An isoleucine, flanked by charged and polar neighbours, sits midway along a helical face of the target, an HTH MerR-type domain-containing protein from an Actinomycetes bacterium. A 66-residue minibinder lays two helices along this face. Every structure and binding effect described here is a prediction from modelled interfaces, and none has been measured.

Target sequence: MTDKDRAVYMIGIAAKLVSMHPQTLRMYEREELVVPQRTAKETRLYSESDIELLKDIQELTQELGLNLAGVKMIFKMKREISKQETLLVKIKLQSESELEKARKDMEQIRYEMDEKIEEIKKSFRHDIMPYKPHGIVRSNQK

Starting binder: MSRSTRRRLRKAARSVRRSFGRLFDEVLKFFRSAGDDDDDRRQAAIIFAFLVQEYDRKQQELAELA

This is the structural model for those sequences.
């Protein structure tokens, strides 16, 4: 629950904020498009989220010419689409994390291999195997 | 891209297709129930256009992740 979900506005104020008649807001509640919270005295209180929903309805009806049934269908579809938005964001974040983990794993493997190579070098230093320097060291031996 | 990330992207793509498939079916059902009502058919066409736009947007988002 966010601060946008807190009930703030009585119906008269809410109606003015969205330039609607209070009876229109009552109709939207009856149709379950925008359902405000109620006080103990049964007074309607609209949240900022409720105001945003009312503005969305205003755009759909006035600019696109949708009727009530069309608005209801758009809201239903927006809810389903919102579920996919959350999923895609989660996958994007996990994809970046998995790439970083893969980089760390490759760095660890390289470090472990470098350590093994150094240990092997030390073993051969004490056992001294013939090596062919660039023609320098062997020519200095008498 | 890791194999785990590719598998998750395929799963997400299938989920998007399934969800939008259901939504397109709902629009088609609404359109069929409109019968001869020209206003209801216009409503369905507007809703269909909205859904196509949202579907294209989601497909583009998936392509950017791949």
């Amino acid at each position: 629950m966010t601060d946008k979900d807190r009930a703030v506005y009585m119906i008269g104020i809410a109606a003015k904020l969205v330039s609607m008649h209070p009876q229109t807001l009552r109709m939207y509640e009856r149709e379950e498009l925008v359902v405000p919270q109620r006080t103990a005295k049964e007074t309607r209180l609209y949240s900022e989220s409720d105001i945003e929903l009312l503005k969305d309805i205003q755009e759909l009806t006035q600019e696109l010419g949708l009727n009530l049934a069309g608005v209801k269908m758009i809201f239903k579809m927006k809810r389903e689409i919102s579920k996919q938005e959350t999923l895609l964001v989660k996958i994007k974040l996990q994809s970046e994390s998995e790439l970083e983990k893969a980089r760390k794993d490759m760095e660890q493997i390289r470090y472990e291999m470098d350590e093994k190579i150094e240990e092997i070098k030390k073993s051969f230093r004490h056992d001294i195997m013939p090596y062919k320097p660039h023609g320098i060291v062997r020519s200095n031996q008498k | 891209m890791s194999r785990s990330t590719r598998r998750r992207l395929r799963k997400a793509a299938r989920s998007v297709r399934r969800s939008f498939g259901r939504l397109f079916d709902e629009v088609l059902k609404f359109f069929r129930s409109a019968g001869d009502d020209d206003d209801d058919r216009r409503q369905a066409a507007i809703i269909f256009a909205f859904l196509v736009q949202e579907y294209d947007r989601k497909q583009q988002e998936l392509a950017e992740l791949a």

That isoleucine is target I81, in a nonpolar stripe running from L64 and L66 through M73, I74 and M77 to L88 and I91. Target K76, K78, E80, Q84 and E85 line its edges. Each step mutates the incumbent, the best binder so far, and is compared with it.

We begin with F20->I, which is predicted to impair binding severely. In the starting design, this ring on binder helix 1 rests against target I81. The variant cannot be placed reliably, so its contacts are unknown. Isoleucine is also nonpolar, but its shorter, branched shape may not fill the same space.

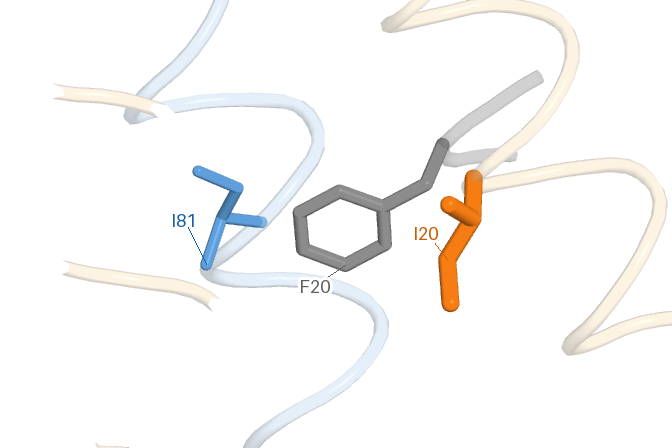
F20->I overlaid on the earlier pose near target I81, with the old side chain gray, the new one orange and target residues blue. Dashes in these pictures mark polar contacts in a single prediction; the text counts only contacts that most of the models share.

With F50->A, computed binding drops sharply. Binder F50, on helix 2, covers target I74 and K78, whose long hydrocarbon stem can support a ring. Again no trustworthy pose emerges, but a lone methyl probably leaves much of this surface uncovered.

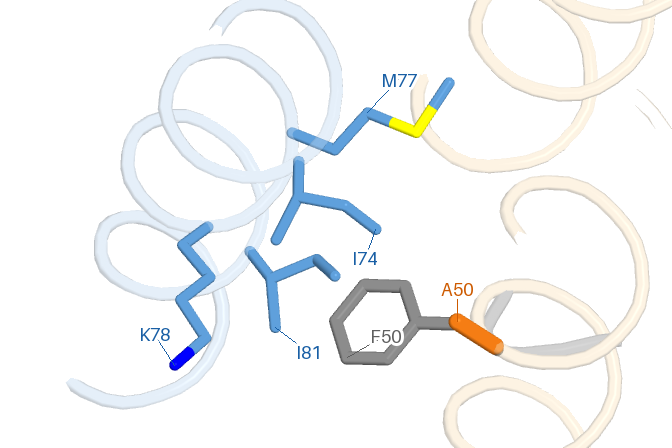
F50->A overlaid on the earlier pose, beside target I74, M77, K78 and I81.

The combination I46->M, L51->M and E54->R is expected to be a much weaker binder. The original residues, all on helix 2, meet the nonpolar stripe: I46 at target L64 and L66, L51 at M77, and E54 at I81. Flexible methionines and a reversed charge could each disturb the fit, but the pose is too uncertain to say.

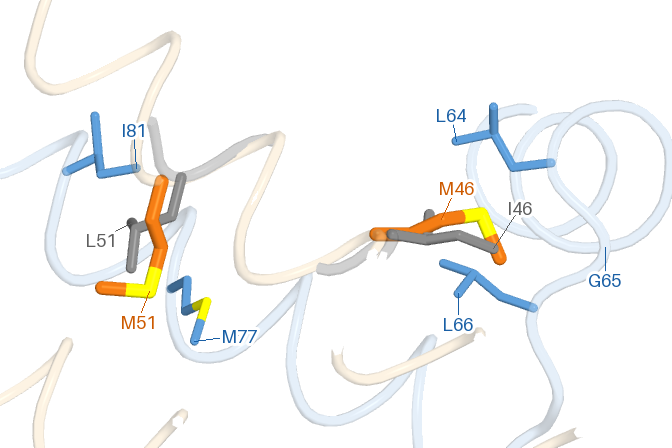
I46->M and L51->M overlaid on the earlier pose, near target L64, L66, M77 and I81.

Next come T5->I, R8->A, V16->I and A66->E, together predicted to improve binding. On helix 1, binder T5 only grazed target E98, whereas I5 lies against Q94, S95 and E98. A8 settles on target I91, which the arginine hardly met, and I16 adds target L88 to its existing contact with Q84. Binder position 66, at the tail, makes no lasting contact in either form.

The pose shifts, and binder S2 gains a hydrogen bond to target E98. Closer nonpolar packing is a plausible cause, though this step cannot apportion credit. All four mutations enter the incumbent.

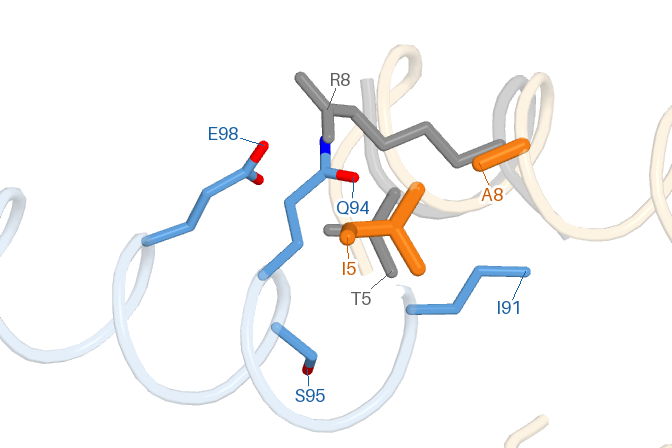
T5->I and R8->A among target I91, Q94, S95 and E98.

Combining F20->Y, E26->M, Q43->V and K58->E is predicted to weaken binding greatly. No dependable pose results, so we can only consider what is at risk. Binder E26 and K58 formed salt bridges with target K76 and E85, and Q43, on helix 2, hydrogen-bonded to the backbone of target G65 and N67. The replacements cannot make those same bonds, and tyrosine adds a hydroxyl to the ring that met target I81.

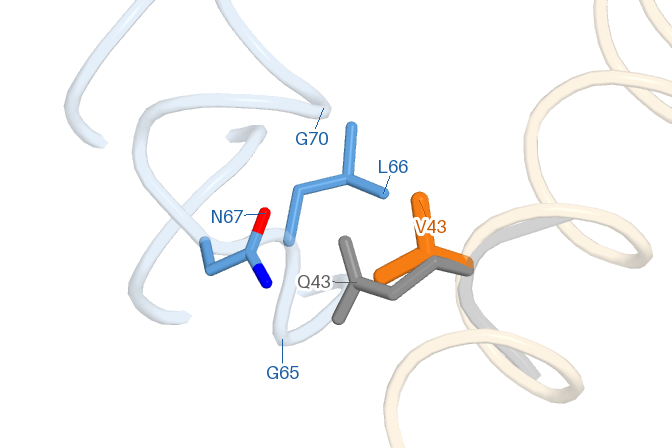
Q43->V overlaid on the earlier pose, next to target G65, L66, N67 and G70.

Reverting one mutation, I16->V, makes computed binding go down. Valine still touches target Q84 but no longer reaches L88, and binder R42 loses its hydrogen bond to the target G65 backbone. This isolates one member of the earlier group and suggests that isoleucine's extra carbon is useful. I16 stays.

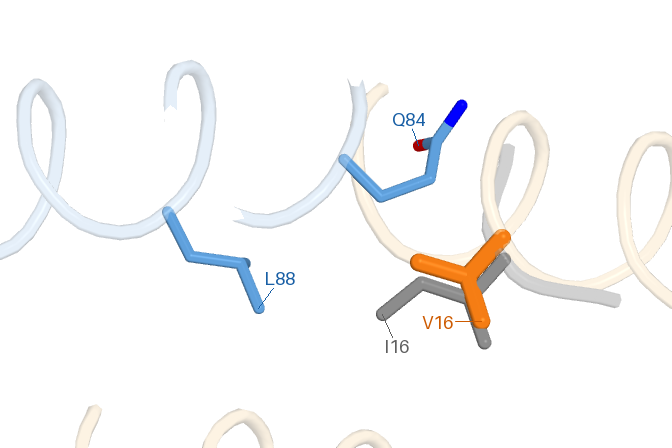
I16->V between target Q84 and L88.

K58->L is predicted to strengthen binding. Leucine, on helix 2, keeps the lysine's packing against target E85 but gives up the salt bridge, which neighbouring binder R57 now supplies. Binder L23 loses contact with target I81. The likely benefit is a division of labour, with leucine covering the surface while arginine pairs with the charge. L58 joins the incumbent.

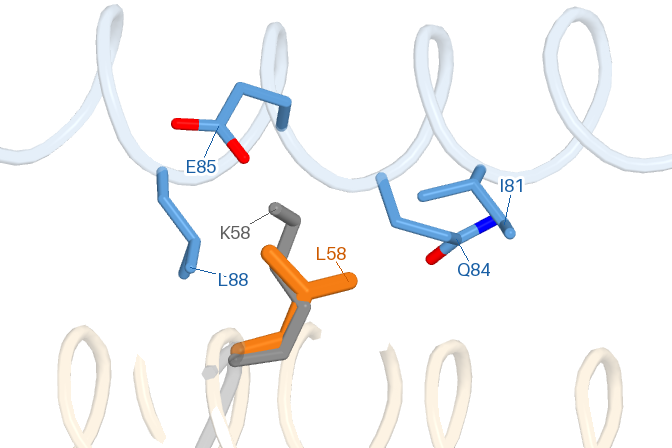
K58->L near target I81, Q84, E85 and L88.

With E26->D, F30->H and E54->P, the design is expected to be a weaker binder. D26 preserves the salt bridge to target K76 and P54 still touches target I81, but the more polar H30 scarcely meets target M73, where the phenylalanine lay. Proline may also strain helix 2. Binder L58 and A12 gain contacts, while I16 loses target L88 and F50 loses target K78. The variant is set aside.

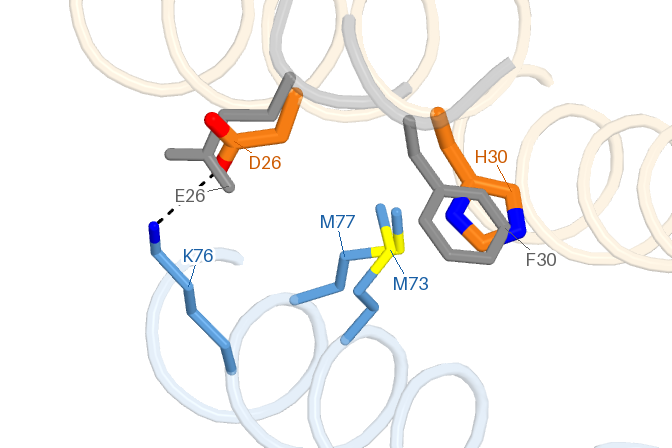
E26->D and F30->H beside target M73, K76 and M77.

Computed binding falls steeply for A8->D, L9->N and I47->V. Binder A8 and L9 both lay against target I91. Their polar replacements abandon it, with N9 hydrogen-bonding to target Q94 and D8 just brushing that residue. On helix 2, V47 retains contact with target M73, I74 and M77. The pose moves, and binder S2 and S4 lose hydrogen bonds. Uncovering I91 seems the likeliest cost, although no mutation is isolated.

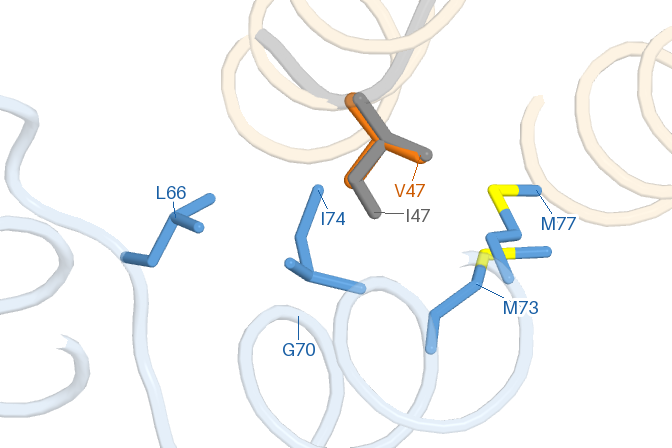
I47->V near target L66, M73, I74 and M77, with the old binder overlaid on the new pose.

E26->G, E54->D and L58->I together are predicted to impair binding heavily. Binder D54 gains a salt bridge to target K78, and I58 spreads over target I81, E85 and L88. However, G26 forfeits the bridge to target K76, and glycine tends to destabilize helices. In the shifted pose, binder S2, S4 and S19 lose hydrogen bonds. New contacts can evidently come at a price elsewhere.

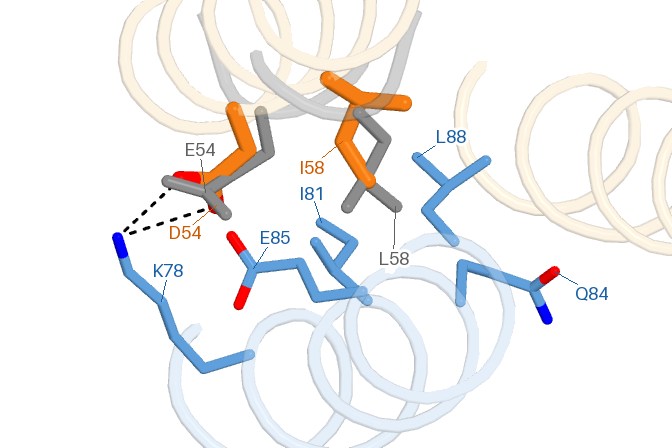
L58->I and E54->D near target K78, I81, E85 and L88, with the old binder overlaid on the new pose.

The single mutation A12->W is predicted to weaken binding. The alanine on helix 1 only skimmed target L88 and I91; tryptophan presses against both, as well as L87, and hydrogen-bonds to the target Q84 backbone. But the pose shifts, separating binder I16 from target L88 and breaking the bond from binder S4 to target Q94. The bulky ring may wedge its neighbours away, so A12 remains.

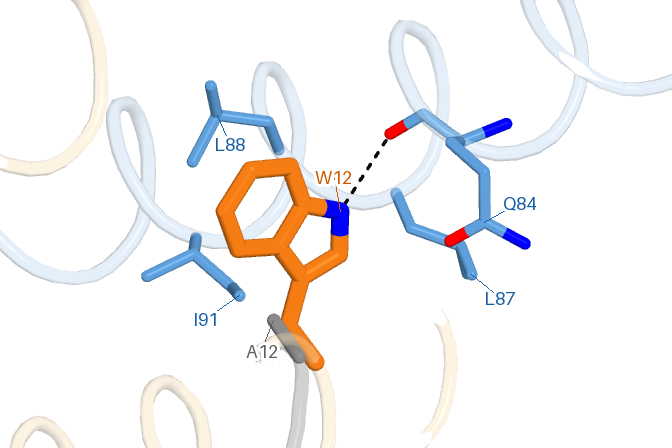
A12->W among target Q84, L87, L88 and I91.

R42->E leaves computed binding essentially unchanged. The arginine, early in helix 2, hydrogen-bonded to the backbone of target L64 and G65, while glutamate makes no persistent contact. These peripheral bonds appear to be worth little, perhaps because water can replace them. The incumbent keeps R42.

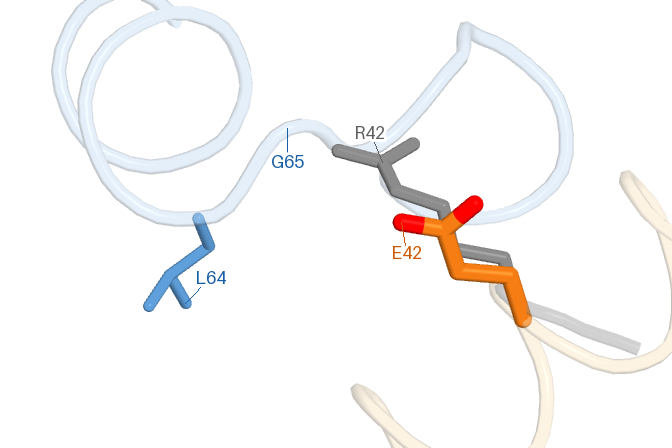
R42->E beside target L64 and G65.

The trio S4->R, F30->M and F50->W is predicted to improve binding. Binder R4 trades serine's hydrogen bond with target Q94 for a salt bridge to E98, and M30 maintains contact with target M73. W50 covers target I74, K78 and I81, as phenylalanine did in the incumbent, and extends to M77. Binder A12 and L23 also gain contact with target L87 and I81, respectively. A broader ring plausibly suits this nonpolar patch, but the credit belongs to the group, and all three are carried forward.

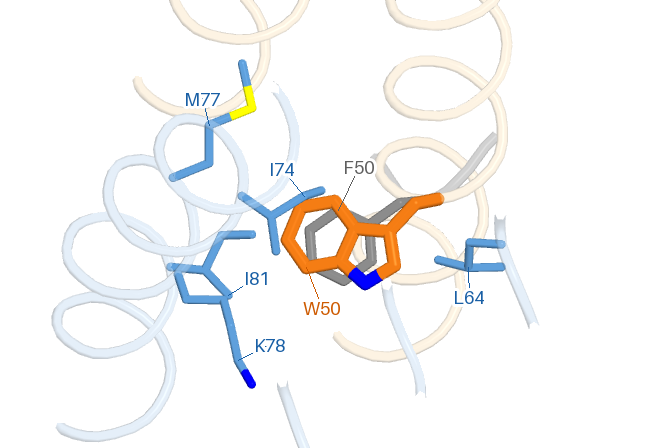
F50->W near target I74, M77, K78 and I81.

After I5->V, computed binding is about the same. Near the start of helix 1, valine stays against target Q94 and S95 but lets go of E98, and binder R42 loses its bond to target G65. Neither loss seems to matter much, and I5 is retained.

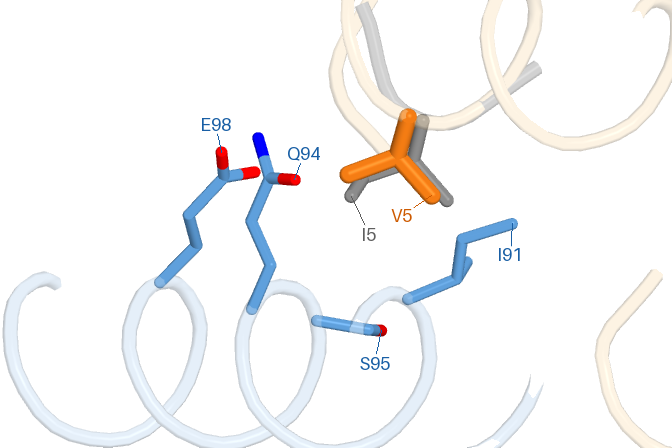
I5->V near target I91, Q94, S95 and E98.

R57->K, L58->E and L62->E yield what is expected to be a far weaker binder. Binder K57 fails to keep the salt bridge to target E85, and E58 replaces leucine's packing on target I81, Q84 and E85 with a negative charge close to E85. Binder position 62 goes from a glancing contact with target L88 to nothing steady, and the pose shifts. Repulsion and lost nonpolar cover probably compound each other.

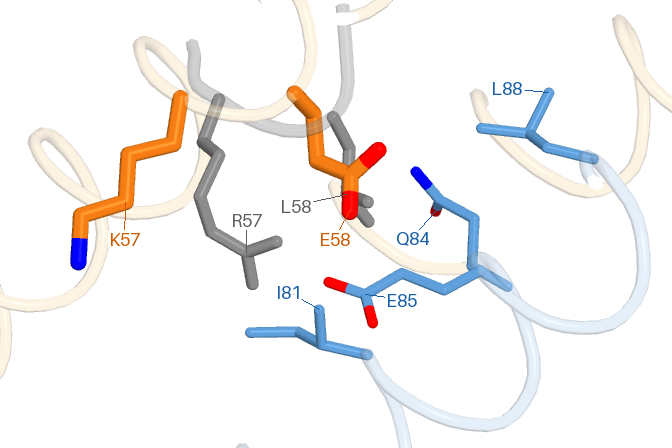
L58->E and R57->K near target I81, Q84 and E85, with the old binder overlaid on the new pose.

Computed binding goes down with L23->M, W50->T and E61->Y. Binder M23 preserves leucine's contacts with target M77, E80 and I81, and Y61, late in helix 2, gains packing against target L88, V89 and K92. T50, however, keeps only target I74 from the tryptophan's broad footprint. That loss is a likely cause, consistent with the earlier alanine result, though the accompanying mutations prevent a clean comparison. The incumbent stands.

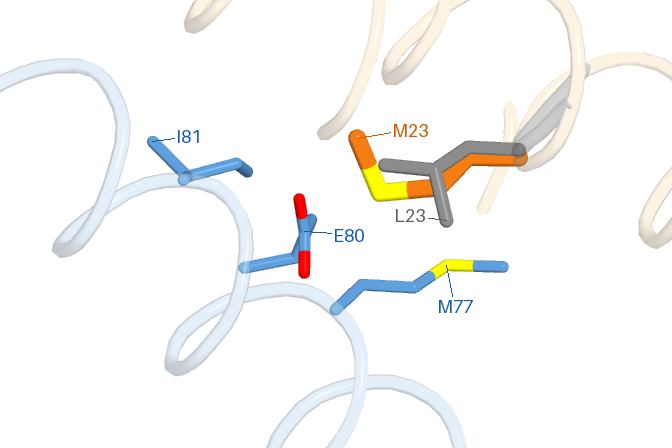
L23->M beside target M77, E80 and I81.

I5->A is predicted to have little effect on binding. Alanine gives up isoleucine's packing against target Q94, S95 and E98, keeping only a faint touch on E98. Together with the valine result, this suggests that covering this polar patch contributes little, however convincing the contacts look. I5 stays in place.

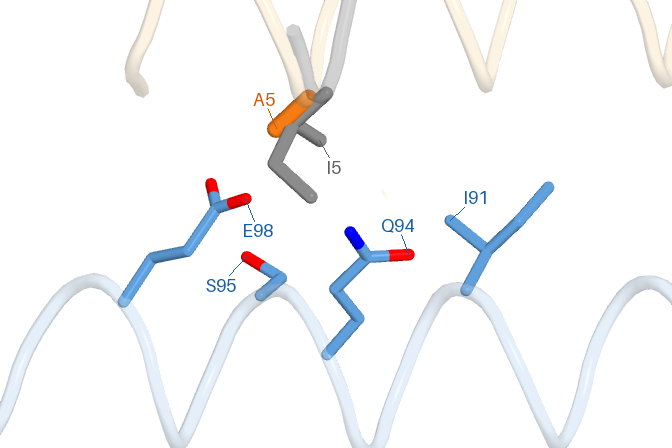
I5->A near target I91, Q94, S95 and E98.

The best design overall carries S4->R, T5->I, R8->A, V16->I, F30->M, F50->W, K58->L and A66->E. Its interface is modelled with confidence, and it is expected to be a much stronger binder than the starting design.

Final binder: MSRRIRRALRKAARSIRRSFGRLFDEVLKMFRSAGDDDDDRRQAAIIFAWLVQEYDRLQQELAELE

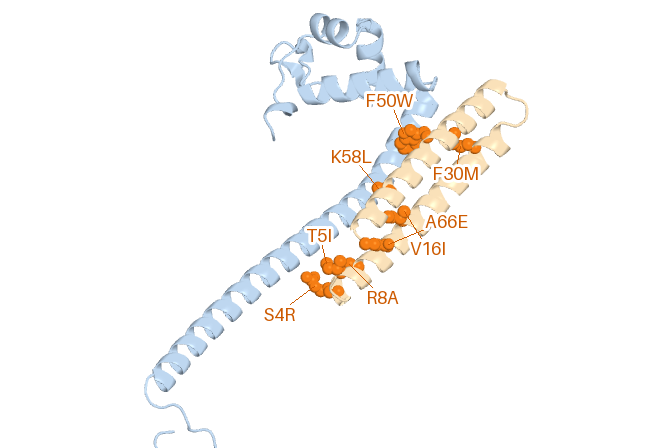
The final complex, with the target pale blue, the binder pale orange and side chains that differ from the start shown as orange spheres.

For this target, the predictions favor well-fitted nonpolar cover along the stripe. The clearest evidence supports phenylalanine at binder position 20 against target I81, a large aromatic at binder 50 over target I74 and K78, isoleucine at binder 16 reaching target L88, and leucine at binder 58 beside target E85. Binder position 12 does better with alanine than with tryptophan.

Grouped mutations lend weaker support to nonpolar residues at binder 8 and 9 facing target I91, and to keeping binder I46 and L51 on the stripe. They likewise favor retaining polar partners at its edges: binder E26 for target K76, R57 for target E85, and Q43 for the target's loop backbone. Binder positions 5 and 42 tolerate the changes tried. The predictions argue against shrinking the central aromatics, placing polar groups over target I91, bringing acids close to target E85, and adding bulk that displaces neighbouring contacts.